# Design review: a nanobody against a Rickettsiaceae PIN domain-containing protein

The target was a PIN domain-containing protein from Rickettsiaceae.

Target sequence: MQQKNKSLLKSEHILLDTSEVITLLKKETGYKLIEEIIANSSISSVNLSELVSVLVRTNIPMHEIDKIITDIVPTIIPFSKEIAIEAGKLTSFTKQYGLSLGDRACIATGMYHNMIIYTTDKIWAELKIKDANIKLIR

Starting nanobody, numbered sequentially along its chain: QVQLVESGGGLVQPGGSLRLSCAASGFDFADALSIWVRQAPGKGPEWIAYILPYGYTWRDDSTKGRFTISRDNAKNTLYLQMTSLKPEDTALYYCARYFLGGDDFSYRGPGTQVTVSS

In silico complex, binder last:
């Protein structure tokens, strides 16, 4: 049973990237804020793929990875044709700052759905990307 | 050198309780996904509870609140509190740890036997 209504005092339009979920799992600096919001957050399906890649490299058995993902990972937003095109358009603007496809997919998802994108990466917040609402979490 | 040593197993009657311990040495216990796994003869390994570095815990539905995982970071020790034990809980119980950094091997101990029999 999902408990999305417990956080009516906060925006339900929060988008996280892969590094935020990893920050929580590893208890890295800033994890406590992520713990507070993750149950009411979303990630792009591209970022889900990145998360799975990280977990696969830890030698956790795949069916256990499935359990962890199901239990911890917030709502998944599909990477549609429309969002893919927007992510592609970001390439020239973000390429020199080292942003990956997963980073651009996250930002494009947030732009398309008018979501608040939380990140631990200062570069995202400093880029001033038009129509992206990016907030630095730490 | 990394070592994990389980203790606290034994023979217990149905309805009884046991507290298993897993003492770790050779690494920082708090930085890992820590798991209790059981394996009965002729069956595959079964993850029954885990605790993540940030403190989130999970328990398999088959234990339905009878088992509680916890840890003591100061003692570098993982615990499994087992209550209302059933014959179906008879198995070798061992702890395992996975580092979430992506380049480490998993570690497991030799296990401690739990036998639930009248």
């Amino acid at each position: 049973m999902q408990q999305k209504n417990k956080s009516l005092l906060k925006s339900e339009h929060i988008l996280l990237d892969t590094s935020e979920v990893i920050t929580l799992l590893k208890k890295e600096t800033g994890y406590k804020l992520i713990e507070e919001i993750i149950a009411n957050s979303s990630i792009s399906s591209v970022n889900l793929s990145e998360l799975v890649s990280v977990l696969v490299r830890t030698n956790i058995p795949m069916h256990e990875i499935d359990k962890i993902i199901t239990d911890i990972v917030p709502t998944i937003i599909p990477f549609s044709k429309e969002i893919a095109i927007e992510a592609g358009k970001l390439t020239s603007f973000t390429k020199q700052y080292g942003l990956s496809l997963g980073d651009r997919a996250c930002i494009a998802t947030g732009m398309y759905h008018n979501m608040i994108i939380y990140t631990t990466d200062k570069i995202w917040a400093e880029l001033k990307i038009k129509d992206a609402n990016i907030k630095l979490i730490r | 050198q990394v070592q994990l040593v389980e203790s606290g197993g034994g023979l217990v009657q149905p309805g009884g309780s046991l507290r298993l311990s897993c003492a770790a040495s050779g690494f920082d216990f708090a930085d890992a996904l820590s798991i209790w796994v059981r394996q009965a003869p002729g069956k595959g390994p079964e993850w029954i509870a885990y605790i993540l570095p940030y403190g989130y815990t999970w328990r398999d539905d088959s234990t339905k609140g009878r088992f509680t995982i916890s840890r003591d970071n100061a003692k570098n020790t993982l615990y499994l509190q087992m209550t209302s034990l059933k014959p179906e809980d008879t198995a070798l119980y061992y702890c395992a740890r996975y580092f979430l950094g992506g380049d480490d091997f998993s570690y497991r101990g030799p296990g401690t036997q739990v036998t639930v029999s009248s």

All structures and binding effects were computed rather than measured, and may be mistaken.

## 1. Tyr50Val + Tyr54Arg

In the binder's CDR2, Tyr50 rested against target Ile68, and Tyr54 against target Leu24, Tyr31 and Glu35. Adding Tyr50Val + Tyr54Arg was predicted to weaken binding, so the starting nanobody remained the working design. The mutant could not be placed reliably on the target. Lost aromatic packing at either position may have been responsible.

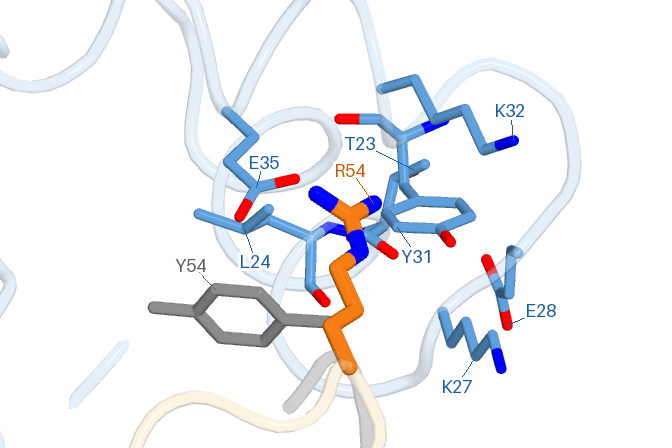
Tyr54Arg overlaid on the earlier pose near target Leu24, Tyr31 and Glu35, with the old side chain gray, the new one orange and target residues blue. Throughout, dashed lines are the polar contacts of just the one model drawn; the discussion ignores those that don't recur across predictions.

## 2. Tyr54Thr

This mutation changed only binder Tyr54, the ring lying against target Leu24, Tyr31 and Glu35. The mutant's predicted binding was weaker than the working design's, and it was dropped. No dependable binding geometry emerged. Threonine was probably too short to cover the same patch.

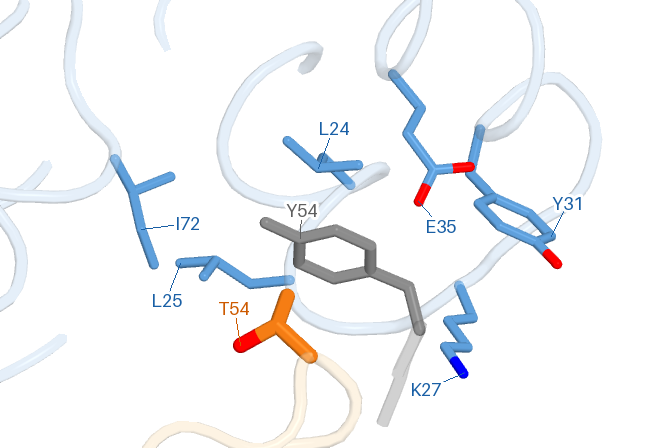
Tyr54Thr beside target Leu24, Tyr31 and Glu35.

## 3. Tyr56His

Binder Tyr56, in CDR2, hydrogen-bonded to target Asp71 and lay against both it and Ile72. Tyr56His registered as a large predicted improvement and became the working design.

Histidine kept the bond and the contact with Asp71 but gave up Ile72. Binder Trp58 now met Asp71 too, while binder Leu33 and Tyr98 lost touch with target Ile60 and Asn59, respectively. The smaller polar ring may have let CDR2 sit better around the aspartate.

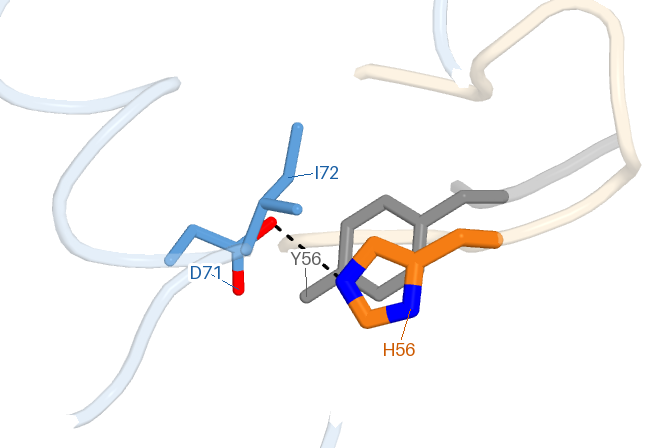
Tyr56His beside target Asp71 and Ile72.

## 4. Tyr98Leu + Asp103Gln

In the binder's CDR3, Tyr98 leaned on target Ile60, and Asp103 grazed target Arg57. On evaluation, the mutant was predicted to bind far more weakly than the working design and was set aside.

Leu98 only brushed target Thr58 and Ile60, and Gln103 had no lasting partner. Binder Tyr54 gained target Leu25 and Lys27, and binder His56 gained target Ile72. Losing the ring, the negative charge or both apparently outweighed those gains.

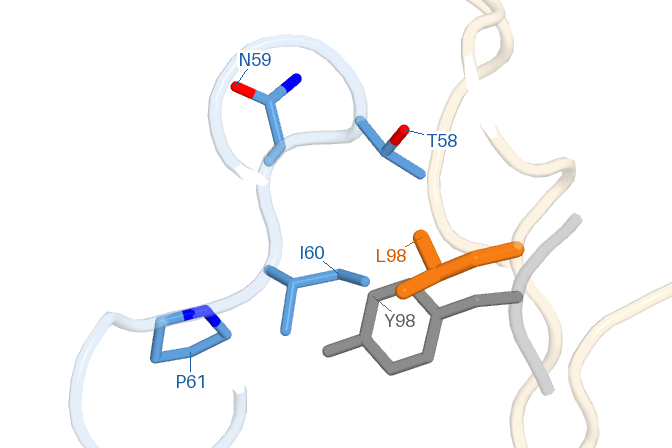
Tyr98Leu beside target Thr58, Asn59, Ile60 and Pro61.

## 5. Pro53Gly + Leu100Phe

Binder Pro53 in CDR2 touched target Lys27, and binder Leu100 in CDR3 touched target Leu25. Adding Pro53Gly + Leu100Phe left predicted binding about the same, and the working design stood.

Phe100 reached target Leu25, Leu55, Thr58 and Ile60, while Gly53 hardly met Lys27. Broader hydrophobic contact may have offset a more flexible CDR2, though neither mutation was tested alone.

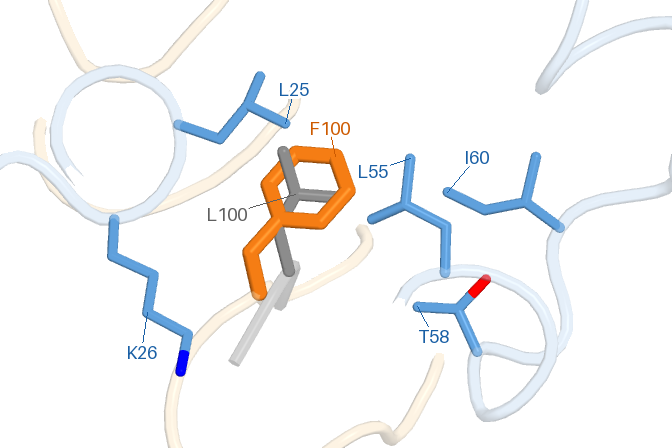
Leu100Phe among target Leu25, Leu55, Thr58 and Ile60.

## 6. Leu100Gly + Gly102Tyr

Binder Leu100 contacted target Leu25, and nearby Gly102 skimmed target Arg57 and Thr58. This mutant's computed binding was far weaker than the working design's, and it was discarded. Its position on the target was uncertain. Removing leucine could have exposed a hydrophobic patch, and tyrosine could have crowded the loop.

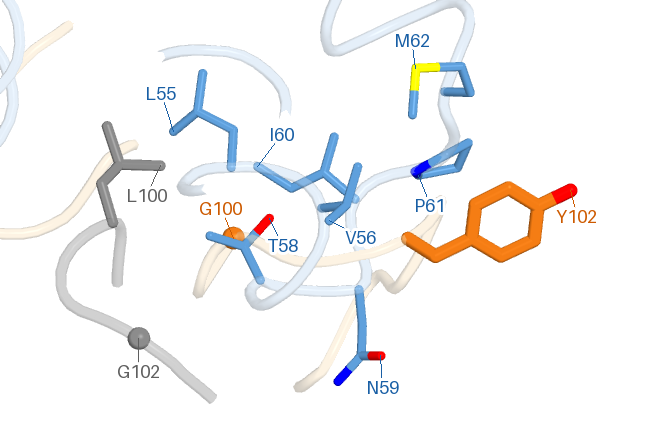
Leu100Gly + Gly102Tyr overlaid on the earlier pose near target Leu55, Thr58 and Ile60.

## 7. Tyr50Lys + Gly102Tyr

Binder Tyr50 lay against target Ile68 and Asp71, hydrogen-bonding to the latter, while binder Gly102 lightly touched target Arg57 and Thr58. The pair marked a large predicted regression and was not kept. No trustworthy complex resulted. Lysine might complement Asp71 in charge but probably replaced the ring's packing poorly, and Gly102Tyr may also have contributed.

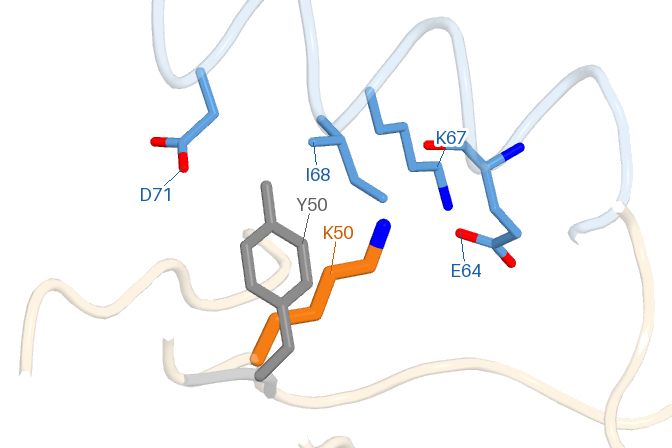
Tyr50Lys overlaid on the earlier pose near target Lys67, Ile68 and Asp71.

## 8. His56Tyr + Tyr98Arg

Binder His56 hydrogen-bonded to target Asp71, and binder Tyr98 covered target Ile60. When evaluated, this mutant was predicted to bind far more weakly, leaving the working design in place. Its contacts could not be assigned reliably. It undid the favorable histidine and put a charge beside a hydrophobic residue, either of which could have hurt.

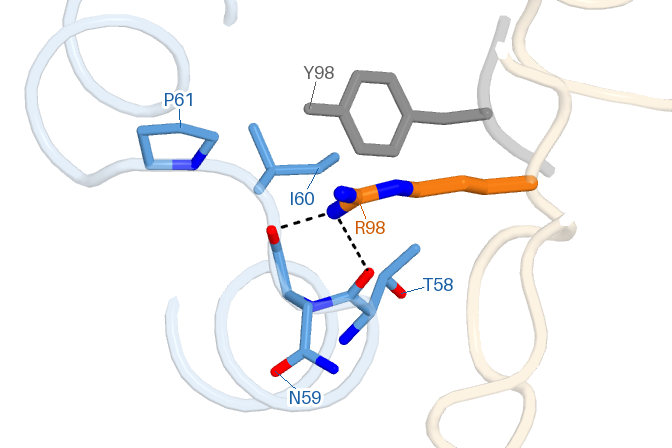
Tyr98Arg beside target Thr58, Asn59, Ile60 and Pro61.

## 9. Tyr54His

Binder Tyr54 spanned target Leu24, Tyr31 and Glu35. Introducing Tyr54His was predicted to weaken binding, and it was not carried forward.

His54 kept those partners, added target Lys27 and hydrogen-bonded to the Leu24 backbone. Binder His56 and Tyr98 also picked up target Ile72 and Asn59, respectively. These contacts did not explain the decline, although tyrosine's larger, more hydrophobic ring may suit the patch better.

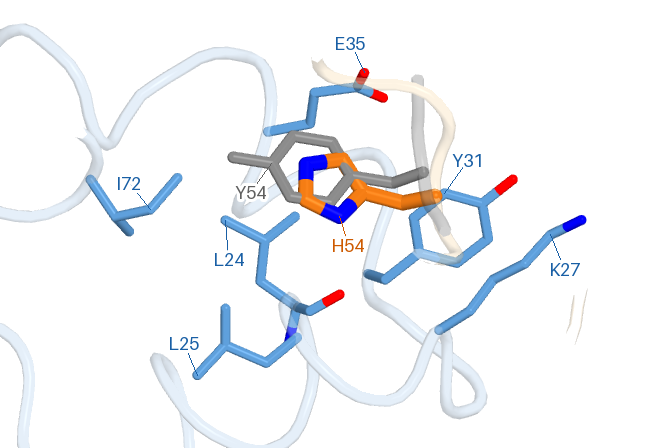
Tyr54His among target Leu24, Lys27, Tyr31 and Glu35.

## 10. Leu100Tyr + Asp103Gln

Binder Leu100 sat against target Leu25, and binder Asp103 just reached target Arg57. The pair went down as a large predicted regression and was rejected. The mutant had no well-defined placement. Phenylalanine had been tolerated at position 100 in mutant 5, so burying a hydroxyl was one possible cost. Asp103Gln, shared with mutant 4, was another.

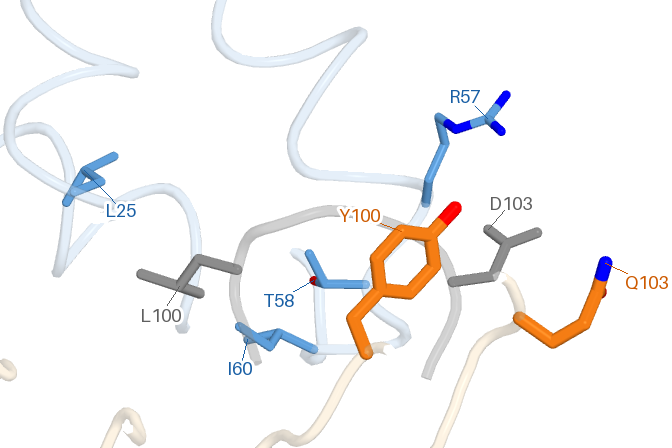
Leu100Tyr + Asp103Gln overlaid on the earlier pose near target Leu25, Arg57, Thr58 and Ile60.

## 11. Tyr98Phe + Gly102Asn

Binder Tyr98 contacted target Ile60, while binder Gly102 brushed target Arg57 and Thr58. The mutant's modelled binding was on par with that of the working design, which was retained.

Phe98 still covered Ile60, and Asn102 only grazed Arg57. This suggested that the ring at position 98 mattered more than its hydroxyl.

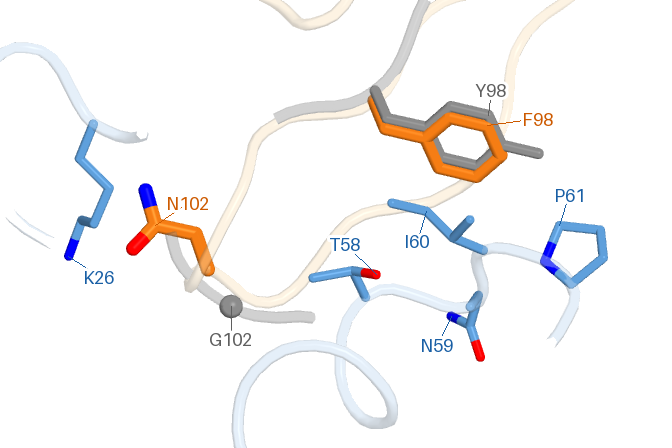
Tyr98Phe + Gly102Asn near target Thr58, Asn59 and Ile60.

## 12. Gly101Arg

Binder Gly101, in CDR3, made only glancing contact with target Lys26. Evaluation of Gly101Arg predicted far weaker binding than the working design's, and it was dropped. No credible arrangement on the target emerged. Arginine may have been repelled by target Lys26 and Arg57, or the loop may have needed glycine's small size and backbone freedom.

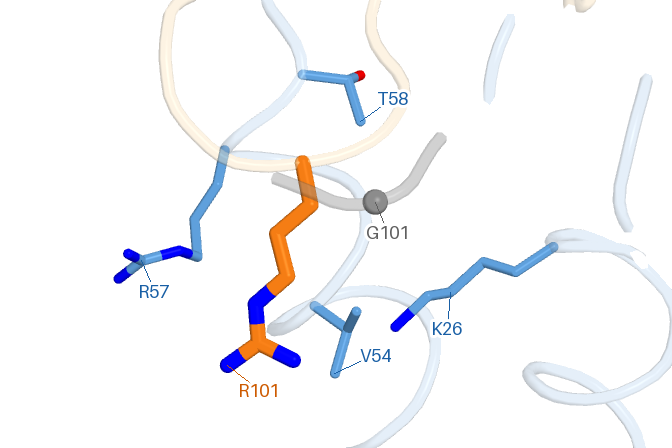
Gly101Arg overlaid on the earlier pose near target Lys26, Val54, Arg57 and Thr58.

## 13. Asp104Gly + Phe105Ser

In the binder's CDR3, Asp104 made a backbone hydrogen bond with target Asn59, and Phe105 had no persistent target contact. Adding Asp104Gly + Phe105Ser was predicted to tighten binding, and this mutant became the working design.

Gly104 skimmed target Arg57, Thr58 and Asn59, Ser105 remained unengaged, and binder framework residue Trp47 gained target Ile68. A more pliable CDR3 may have improved the overall fit, but neither mutation could be credited alone.

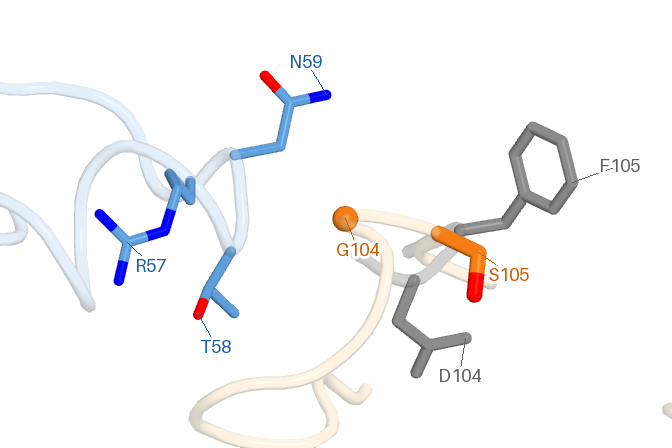
Asp104Gly + Phe105Ser near target Arg57, Thr58 and Asn59.

## 14. Leu52Phe + Gly102Arg

Binder Leu52, in CDR2, rested on target Leu25, and binder Gly102 lay at the edge of target Arg57 and Thr58. This mutant's predicted binding was stronger than that of the working design, which it replaced.

Phe52 bridged target Leu25 and Ile72, Arg102 stayed peripheral, and binder Leu100 gained target Lys26. The larger ring plausibly filled hydrophobic space, although its effect was not separated from the arginine's.

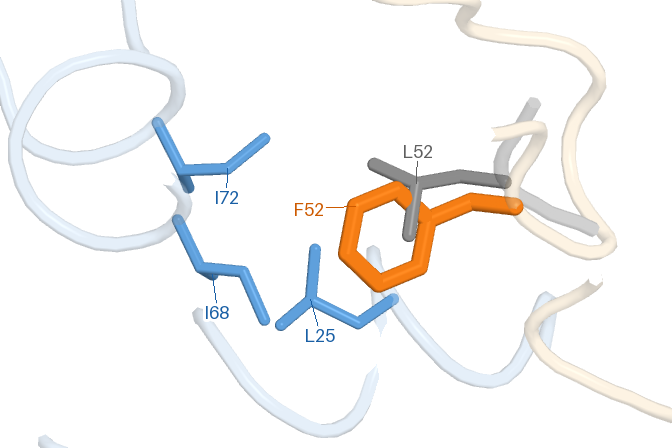
Leu52Phe beside target Leu25, Ile68 and Ile72.

## 15. Tyr50Phe + Gly104Lys

Binder Tyr50 contacted target Ile68 and hydrogen-bonded to target Asp71, while binder Gly104 grazed target Arg57 and Asn59. The pair amounted to a large predicted regression and was not adopted. The bound geometry was left unresolved. Phenylalanine lacked the hydroxyl for Asp71, and lysine brought positive charge near Arg57, so either could have been responsible.

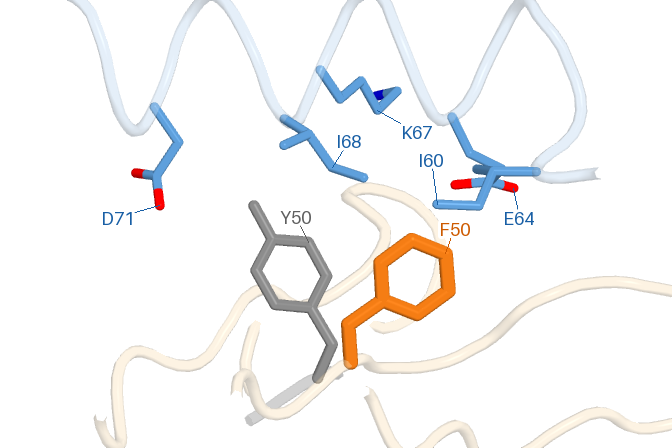
Tyr50Phe beside target Glu64, Ile68 and Asp71.

## 16. Tyr54Met + His56Arg

Binder Tyr54 now spread across target Leu24, Leu25, Lys27, Tyr31 and Glu35, and binder His56 held target Asp71. Once evaluated, the mutant was expected to bind far more weakly, and the working design stayed. It could not be positioned with any certainty. Flexible chains probably substituted poorly for rings at one or both sites, even though arginine can pair with aspartate.

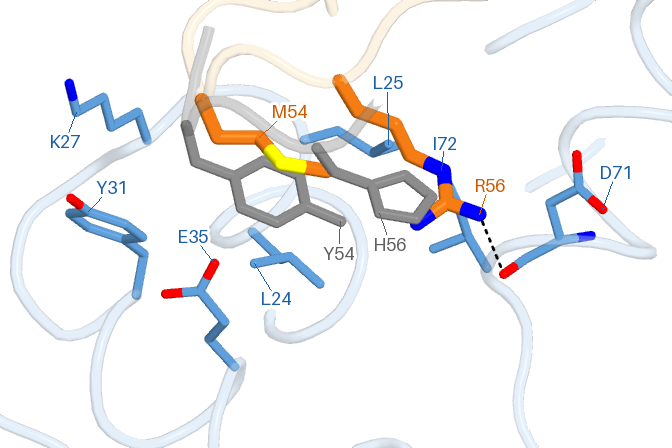
Tyr54Met + His56Arg near target Leu24, Tyr31, Glu35 and Asp71.

## 17. His56Tyr + Gly104Asn

Binder His56 hydrogen-bonded to target Asp71, and binder Gly104 lightly met target Arg57 and Asn59. Adding His56Tyr + Gly104Asn was predicted to make binding far weaker, and neither mutation was kept.

Tyr56 retained the bond and regained target Ile72, Asn104 formed a backbone-to-backbone hydrogen bond with Arg57, and binder Asp60 gained a salt bridge to target Lys67. However, binder Trp47 lost target Ile68 and its backbone hydrogen bonds with target Glu64 and Lys67. Read alongside mutant 3, this suggested that tyrosine seated the binder less well, though Asn104 may have shared the cost.

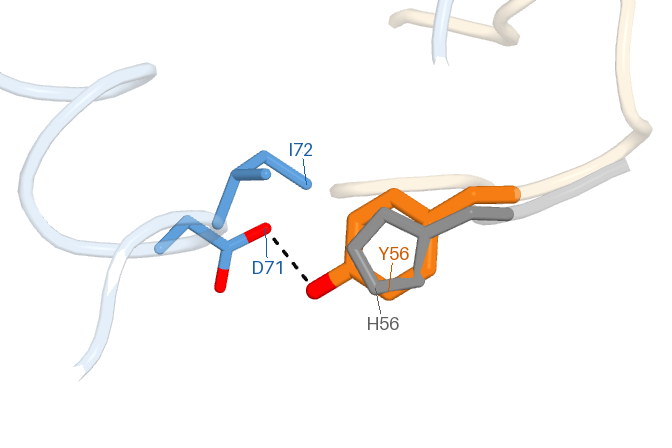
His56Tyr beside target Asp71 and Ile72.

## 18. Trp58Gly

Binder Trp58, in CDR2, lay across target Lys67 and Asp71. The mutant's computed binding was far weaker than the working design's, and it was rejected.

Gly58 scarcely reached target Glu64, and the binder shifted. Its Leu33 met target Thr58, and its Ile35 and Tyr50 met target Ile60, but its Trp47 lost the same interactions as in mutant 17. The broad indole ring probably helped set the binder's orientation.

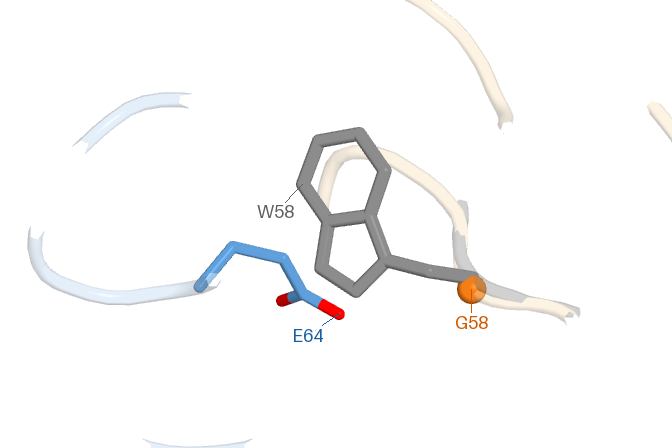
Trp58Gly near target Glu64, with the old binder overlaid on the new pose.

## The best design

The highest-ranked design was mutant 14, carrying Leu52Phe + Tyr56His + Gly102Arg + Asp104Gly + Phe105Ser. It was predicted to bind far better than the starting nanobody, and its interface was modelled with confidence.

Final sequence: QVQLVESGGGLVQPGGSLRLSCAASGFDFADALSIWVRQAPGKGPEWIAYIFPYGHTWRDDSTKGRFTISRDNAKNTLYLQMTSLKPEDTALYYCARYFLGRDGSSYRGPGTQVTVSS

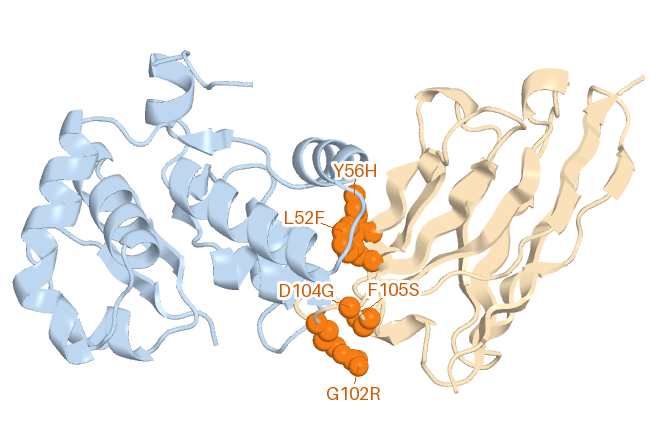
The final complex, with the target pale blue, the binder pale orange and side chains that differ from the start as orange spheres.

## What this target wants from a binder

The predictions favored a ring-rich CDR2. Around target Asp71, they preferred binder Tyr50 and His56 as hydrogen-bond partners, with Trp58 alongside and framework Trp47 against the same helix. Histidine over tyrosine at position 56 was the clearest isolated gain. Binder position 54 did best with tyrosine across target Leu24, Tyr31 and Glu35, and the best design spanned target Leu25 and Ile72 with binder Phe52.

In the binder's CDR3, the predictions favored an aromatic ring at 98 against target Ile60, a hydrophobic side chain at 100 against target Leu25, glycine at 101 and small residues at 104 and 105. Position 102 accommodated asparagine or arginine. Except at 101, these preferences rested on paired mutations.

They argued against shrinking binder Tyr54 or Trp58, restoring tyrosine at 56 and placing arginine at 101. More tentatively, they disfavored replacing binder Tyr50 or Asp103, tyrosine at 100 or 102, and lysine at 104. Extra contacts alone did not ensure stronger predicted binding, and preserving the fit of CDR2 and Trp47 appeared to matter more.